Nanobody design against an Immunity 22 family protein

The target was an Immunity 22 family protein from Eubacteriales.

Target sequence: MGRNCVEIFDFWCNDRESNDPYGTEFKVRVCSNGEDNYGESEEEYVGTGSWMCGIEEVRNFVGQLDEMNHLQGKHAEIKDVSYGGRLCFDLDRMGHVQVSGTLFGVYGIQSLKFEFTGDQTALGPFLDGLRECLRG

Starting nanobody, numbered sequentially along the chain: QVQLVESGGGLVQAGGSLRLSCAASGSIAHAKLAGWYRQAPGKQRELVAAIFGNGDIDYADSVKGRFTLSRDNAKNTVYLQMNSLKPEDTAVYYCNVRLARQYWGQGTQVTVSS

A model of the two together, with the target as the first chain:
Amino acid sequence: MGRNCVEIFDFWCNDRESNDPYGTEFKVRVCSNGEDNYGESEEEYVGTGSWMCGIEEVRNFVGQLDEMNHLQGKHAEIKDVSYGGRLCFDLDRMGHVQVSGTLFGVYGIQSLKFEFTGDQTALGPFLDGLRECLRG
Amino acid sequence: QVQLVESGGGLVQAGGSLRLSCAASGSIAHAKLAGWYRQAPGKQRELVAAIFGNGDIDYADSVKGRFTLSRDNAKNTVYLQMNSLKPEDTAVYYCNVRLARQYWGQGTQVTVSS
């Protein structure tokens, strides 16, 4: 069914007041499940990638998501410095949230490029989860 | 488990040089980050220099042009060449290697006398 998901987990930050541009790490999991118009399932794609960035990059991402949640912005993005992973959210004119990007595994060898339509009602809970990560 | 052994610290006069080494017990060739942080008394730990999995290197502004980071993948070792040392470079220097997990050395003291 609508089993597409994006999750941030294993969040770690050395010092939330630090200027360390590499002082925050977390993992991003993406899963995509679909059915065609006749109830037949597409193959499931699940991947986990590592993110490394500064805490300010997370704060900026949260700010962008907050603007989207209030229909004041159309794009949110967070980049991984280590292997170049990307996680992007784009709001279309009909209120649909497109989730896209690339995950990289350990050593940057394994990867998953993804794009799917997310549930616009899930943006709020996702944002709340990130706010919890920032609080510690 | 990756173990990190730091060496090369010590006391040096301002204007002098030191070379820090961090030998890892396993491969660090594609680590997310391999490099050095430092912490002076009463200050937060700060990045000094890092090499990333894609080969890019970043330096703190305060050390650009004076410090050089390098990596010898055959020896699983990261080096920090520190030239033109200043008293403000005095700190404990920590090796940091990030694979699936983060690994830290125990630290090596660098003291620069004026």

All structures and effects on binding were computed predictions, not measurements.

In round 1, the Lys32Thr and Arg98Leu mutant was predicted to bind far less avidly than the starting nanobody, which remained the template. Both original residues formed salt bridges with target Glu25, and Arg98 also hydrogen-bonded to the backbone of target Tyr22. The mutant could not be placed reliably, perhaps because it had lost these anchors.

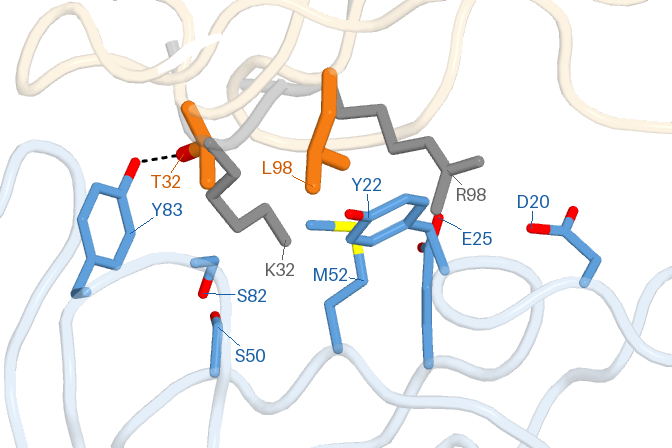
Lys32Thr and Arg98Leu near target Tyr22, Glu25 and Tyr83, with old side chains gray, new ones orange and target residues blue. In every panel, a dashed line is a polar contact in that particular model; some don't hold up in repeat predictions, and the text doesn't count them.

In round 2, Leu33Phe with Gln102Arg stabilized the modelled complex, and both entered the template. In CDR1, Phe33 kept leucine's contacts with target Tyr22 and Met52. In CDR3, Arg102 stayed against target Trp12 and replaced a hydrogen bond to target Glu25 with a salt bridge. Either the aromatic ring or the added charge could have helped.

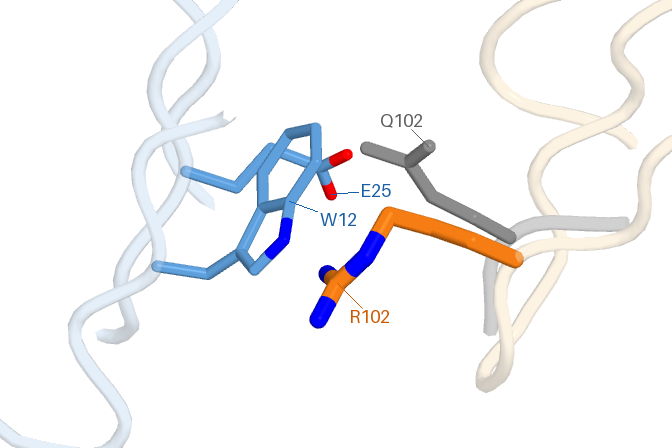
Gln102Arg beside target Trp12 and Glu25.

When round 3 applied Asn54Lys and Arg102Phe, predicted binding fell sharply. Lys54 in CDR2 reached target Tyr83, and Phe102 still lay against target Trp12. However, the salt bridges from binder positions 98 and 102 to target Glu25 both disappeared, a loss that packing apparently could not offset.

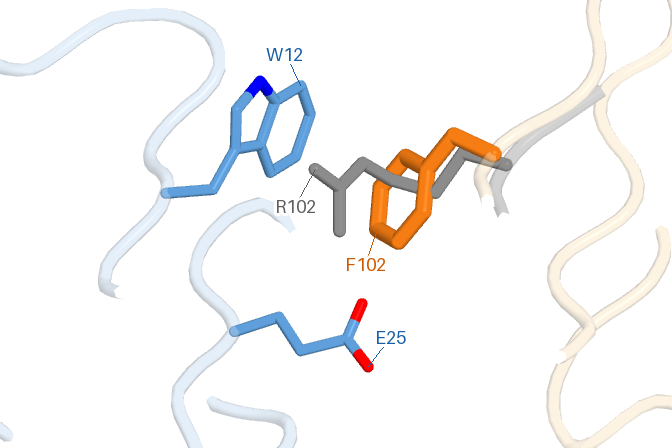
Arg102Phe beside target Trp12 and Glu25.

Round 4 changed the binder by Phe33Leu and Arg102Glu, and a large predicted impairment followed. Leu33 merely restored the starting residue and kept the same partners. The likelier cause was Glu102, which replaced a salt bridge with a like charge near target Glu25.

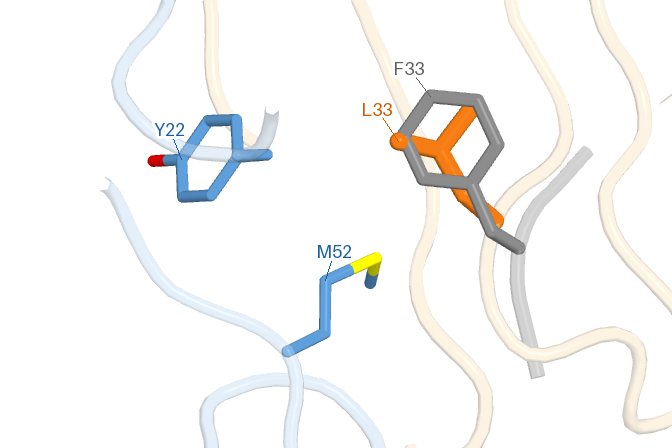
Phe33Leu beside target Tyr22 and Met52.

Applied to the template in round 5, Lys32Arg with Asn54His was predicted to be binding-neutral and was not kept. Arg32 preserved the salt bridge to target Glu25, and His54 hydrogen-bonded to the backbone of target Ser82. Binder Arg98 lost its own salt bridge, so gains and losses may have cancelled.

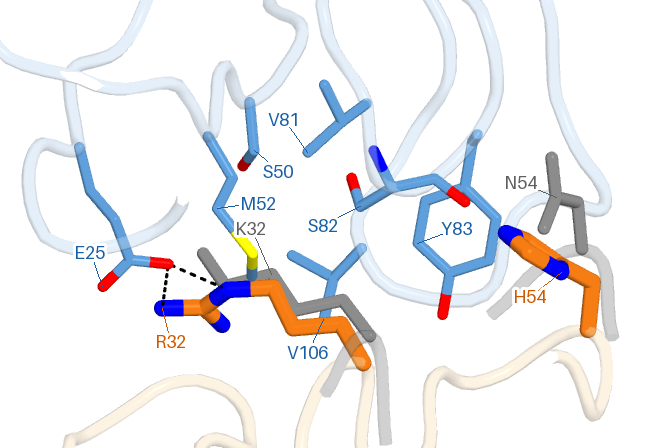
Lys32Arg and Asn54His near target Glu25, Met52, Ser82 and Tyr83.

The His30Gly and Arg98Met mutant of round 6 was expected to bind much less avidly than the template. His30 had rested on target Tyr107, while Arg98 had engaged target Trp12, Tyr22 and Glu25. Methionine could not supply arginine's charge, a plausible cause, but no dependable structure emerged to show this.

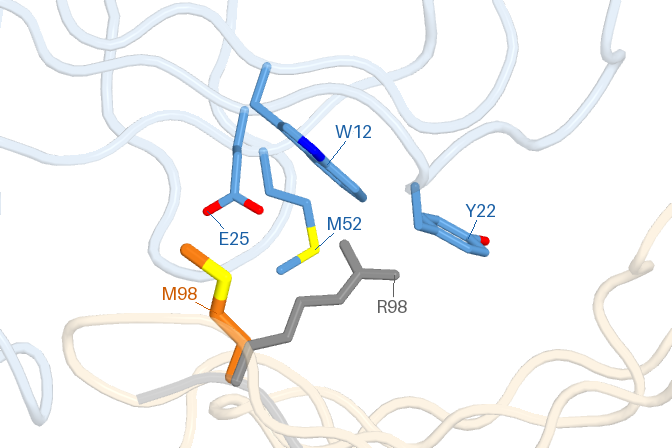
Arg98Met among target Trp12, Tyr22, Glu25 and Met52.

In round 7, Phe33Tyr with Asp58Leu strongly destabilized the modelled complex. Both original residues touched target Tyr22, and Asp58 hydrogen-bonded to it. The added hydroxyl or the branched leucine may have crowded that ring, though the binder's placement was too uncertain to tell.

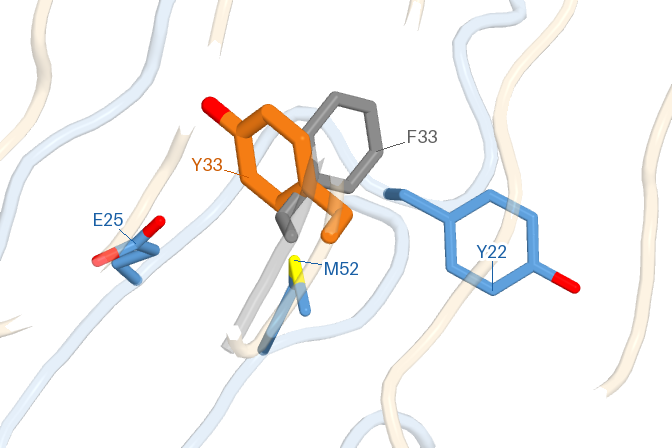
Phe33Tyr near target Tyr22, Glu25 and Met52.

With His30Met and Arg102Val applied in round 8, computed binding went down. Met30 leaned on target Val106 instead of Tyr107. Val102 still touched target Trp12 but could not pair with target Glu25, which probably contributed to the decline.

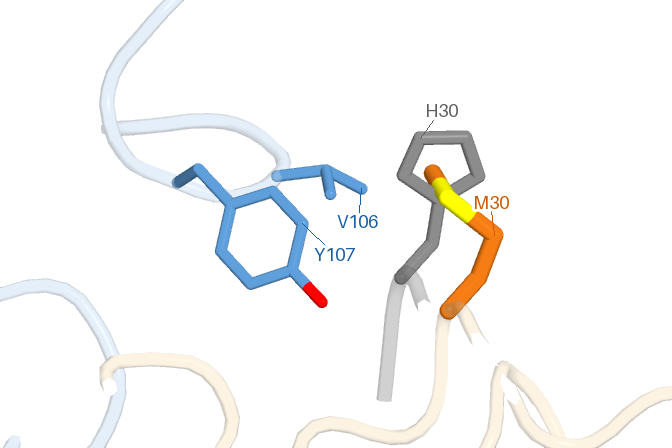
His30Met beside target Val106 and Tyr107.

Round 9 changed the binder by His30Asn and Phe52Ile. Predicted binding was enhanced, and both joined the template. Asn30 kept the contact with target Tyr107. In CDR2, Ile52 retained target Tyr22 and Met52 and also reached Ser82, although binder Lys32 lost touch with target Met52. The branched side chain may have fitted better than the ring, but neither change was tested alone.

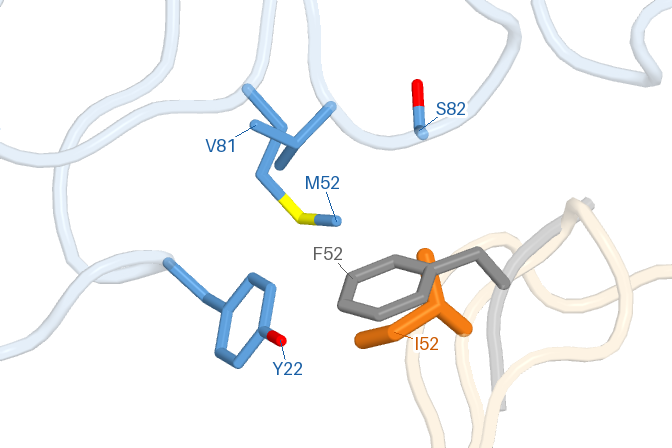
Phe52Ile among target Tyr22, Met52, Val81 and Ser82.

Applied to the template in round 10, Asp58Gly with Leu99Gly favored predicted binding, and both were carried forward. Gly58 gave up a hydrogen bond to target Tyr22, while position 99 only grazed target Val106 before and after. Binder Lys32 gained contact with target Met52 and Ser82, and binder Leu47 with target Asp20, suggesting that the trimmed binder settled closer.

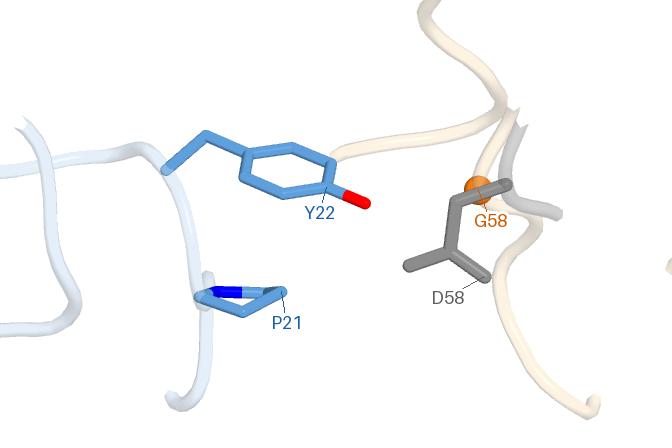
Asp58Gly beside target Pro21 and Tyr22.

In round 11, the Asn54Ile and Arg98Gly mutant was predicted to bind far less avidly than the new template. Ile54 traded a backbone hydrogen bond with target Ser82 for packing against target Tyr83 and Tyr107. Gly98 lost arginine's hold on target Trp12, Tyr22 and Glu25, and new hydrogen bonds elsewhere apparently did not compensate.

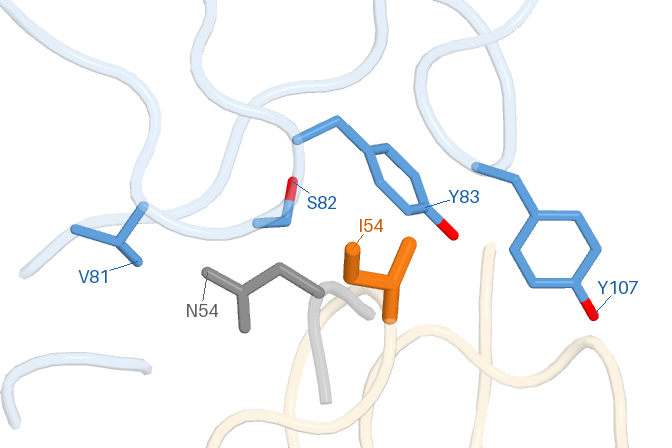
Asn54Ile near target Val81, Ser82, Tyr83 and Tyr107.

The computed outcome of Gly53Leu with Arg102Ile in round 12 was a much less stable complex. Leu53 gained contact with target Tyr83, but Ile102 lacked the salt bridge to target Glu25. Binder Lys32, Leu47 and Ile52 also lost some packing, possibly because bulk at position 53 shifted the binder.

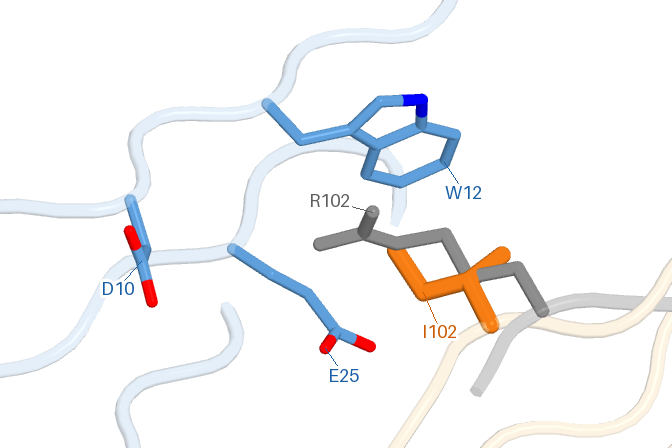
Arg102Ile near target Asp10, Trp12 and Glu25.

When round 13 applied Ile52Arg and Gly53Phe, predicted binding dropped steeply. Arg52 hydrogen-bonded to the backbone of target Val81 but left target Met52, and Phe53 lay against target Ser82, Tyr83 and Tyr107. The larger side chains may have displaced their neighbors, since binder Lys32 lost its salt bridge and binder Asn54 its backbone hydrogen bond.

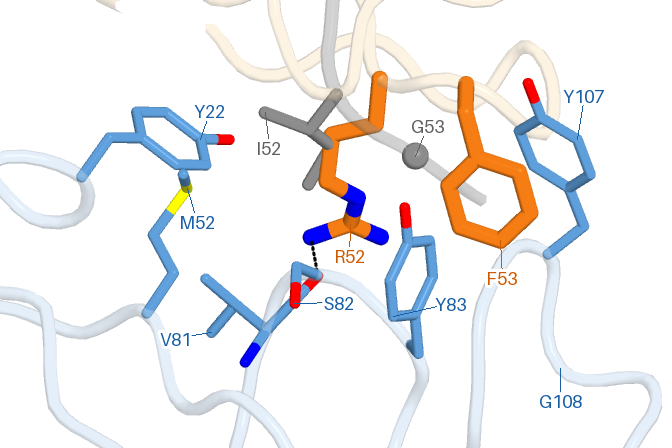
Ile52Arg and Gly53Phe near target Tyr22, Met52, Val81, Ser82 and Tyr83.

Round 14 changed the binder by Asn30Gly and Arg98Leu, and modelled binding was impaired. The backbone of Gly30 hydrogen-bonded to target Tyr83. Leu98 touched target Glu25 without pairing with it, and binder Lys32 switched its salt bridge to target Asp80, apparently an inadequate replacement.

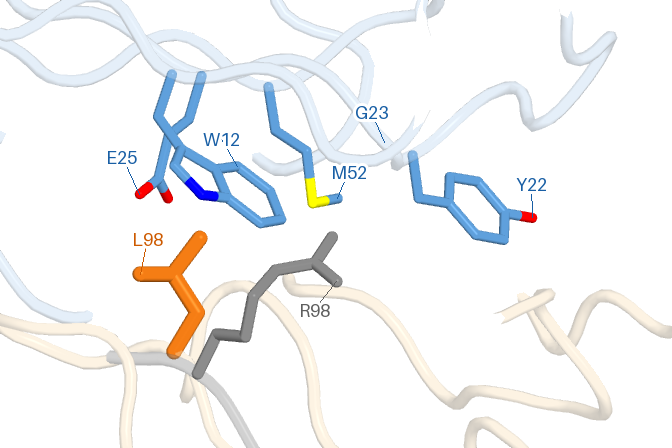
Arg98Leu among target Trp12, Tyr22, Glu25 and Met52.

Applied to the template in round 15, Gly99His with Arg102Tyr disfavored predicted binding. His99 reached target Tyr107, while Tyr102 kept contact with target Trp12 and hydrogen-bonded to target Glu25. That neutral bond may have only partly replaced arginine's salt bridge.

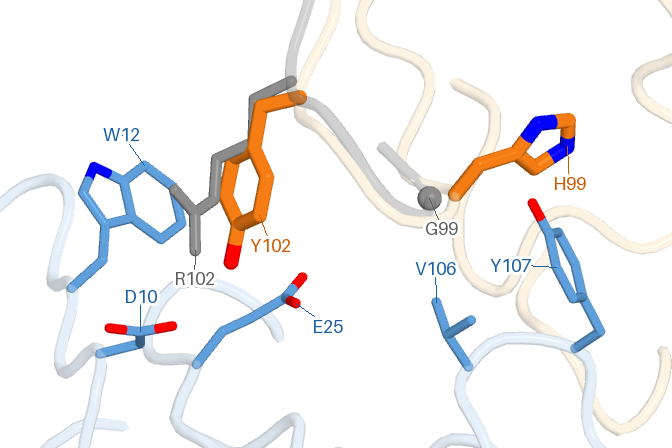
Arg102Tyr and Gly99His near target Trp12, Glu25, Val106 and Tyr107.

The Lys32Glu and Gly53Val mutant of round 16 was expected to bind much less avidly than the template. Both new residues touched target Ser82 and Tyr83, but Glu32 lost the salt bridge to target Glu25 and probably repelled it. Binder Asn54 also lost its hold on target Ser82, perhaps crowded by Val53.

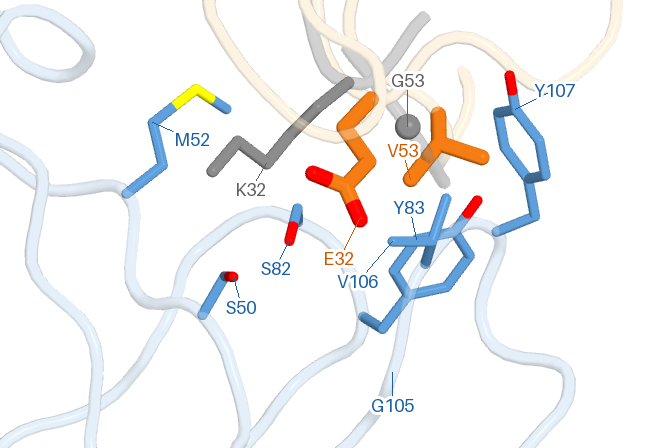
Lys32Glu and Gly53Val near target Met52, Ser82 and Tyr83.

In round 17, Phe33Glu with Arg102Gly greatly destabilized the predicted complex, leaving no trustworthy binding geometry. Likely reasons were a charge replacing the ring that had rested on target Tyr22 and Met52, and the loss of arginine's contacts with target Trp12 and Glu25.

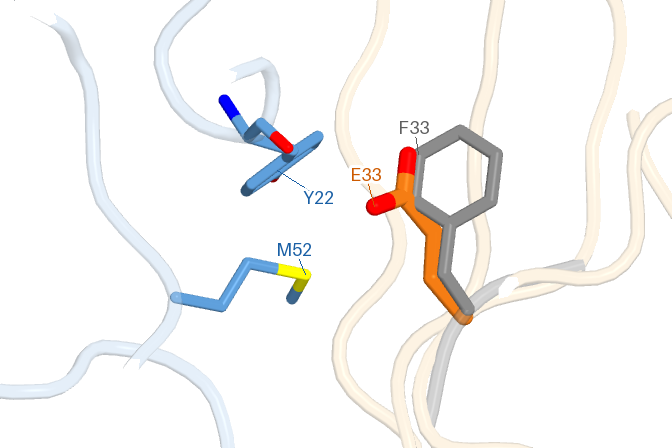
Phe33Glu, laid onto the template's pose, beside target Tyr22 and Met52.

With Asn54Asp and Gly58Asp applied in round 18, computed binding went far down. Asp58 regained its hydrogen bond to target Tyr22, but Asp54 came away from target Ser82, and binder Leu47, Ala50 and Ile52 each lost packing. Those losses seemed to outweigh the restored bond.

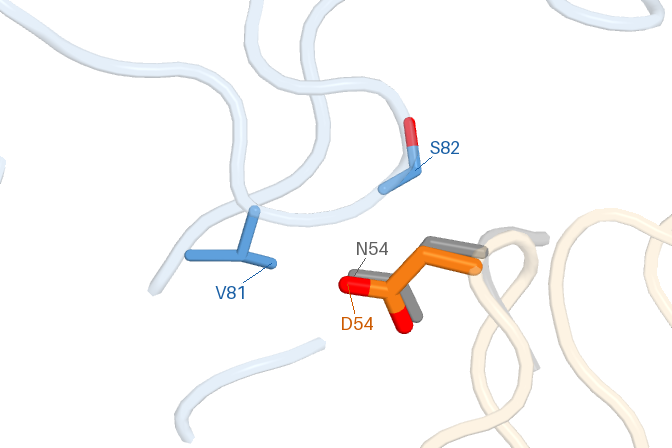
Asn54Asp beside target Val81 and Ser82.

The best design was the template from round 10, carrying His30Asn, Leu33Phe, Phe52Ile, Asp58Gly, Leu99Gly and Gln102Arg. It had a confidently modelled interface and was predicted to bind far better than the starting nanobody.

Final sequence: QVQLVESGGGLVQAGGSLRLSCAASGSIANAKFAGWYRQAPGKQRELVAAIIGNGDIGYADSVKGRFTLSRDNAKNTVYLQMNSLKPEDTAVYYCNVRGARRYWGQGTQVTVSS

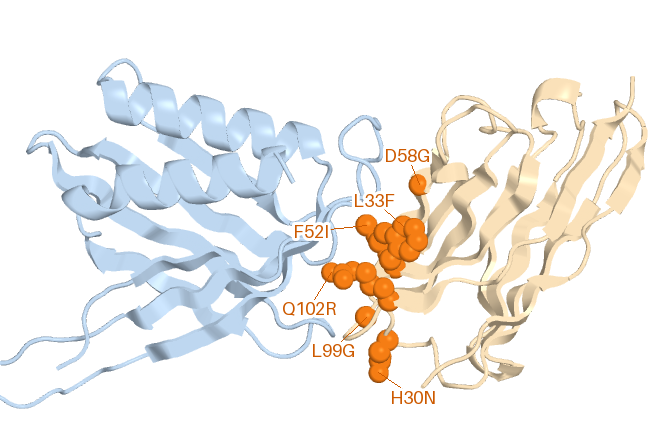
The final complex, with the target pale blue, the binder pale orange and side chains that differ from the start as orange spheres.

Overall, the predictions favored positive side chains at binder positions 32, 98 and 102 around target Glu25, with lysine or arginine at 32 and arginine at the other two, where it also packed against target Trp12. They favored hydrophobic cover for target Tyr22 and Met52 from binder Phe33 and Ile52, with Leu47 and Ala50 also meeting the tyrosine. Binder Asn54 paired backbone to backbone with target Ser82, and in the framework, Tyr37 hydrogen-bonded to target Asp20 and Gln44 to target Asp15 and Glu17. The preferred design had glycine at positions 53, 58 and 99.

Because changes came in pairs, these individual preferences remained inferences. The predictions disfavored binders that removed or reversed a charge facing target Glu25, added bulk at position 53, or placed an acidic side chain at position 33 or 54.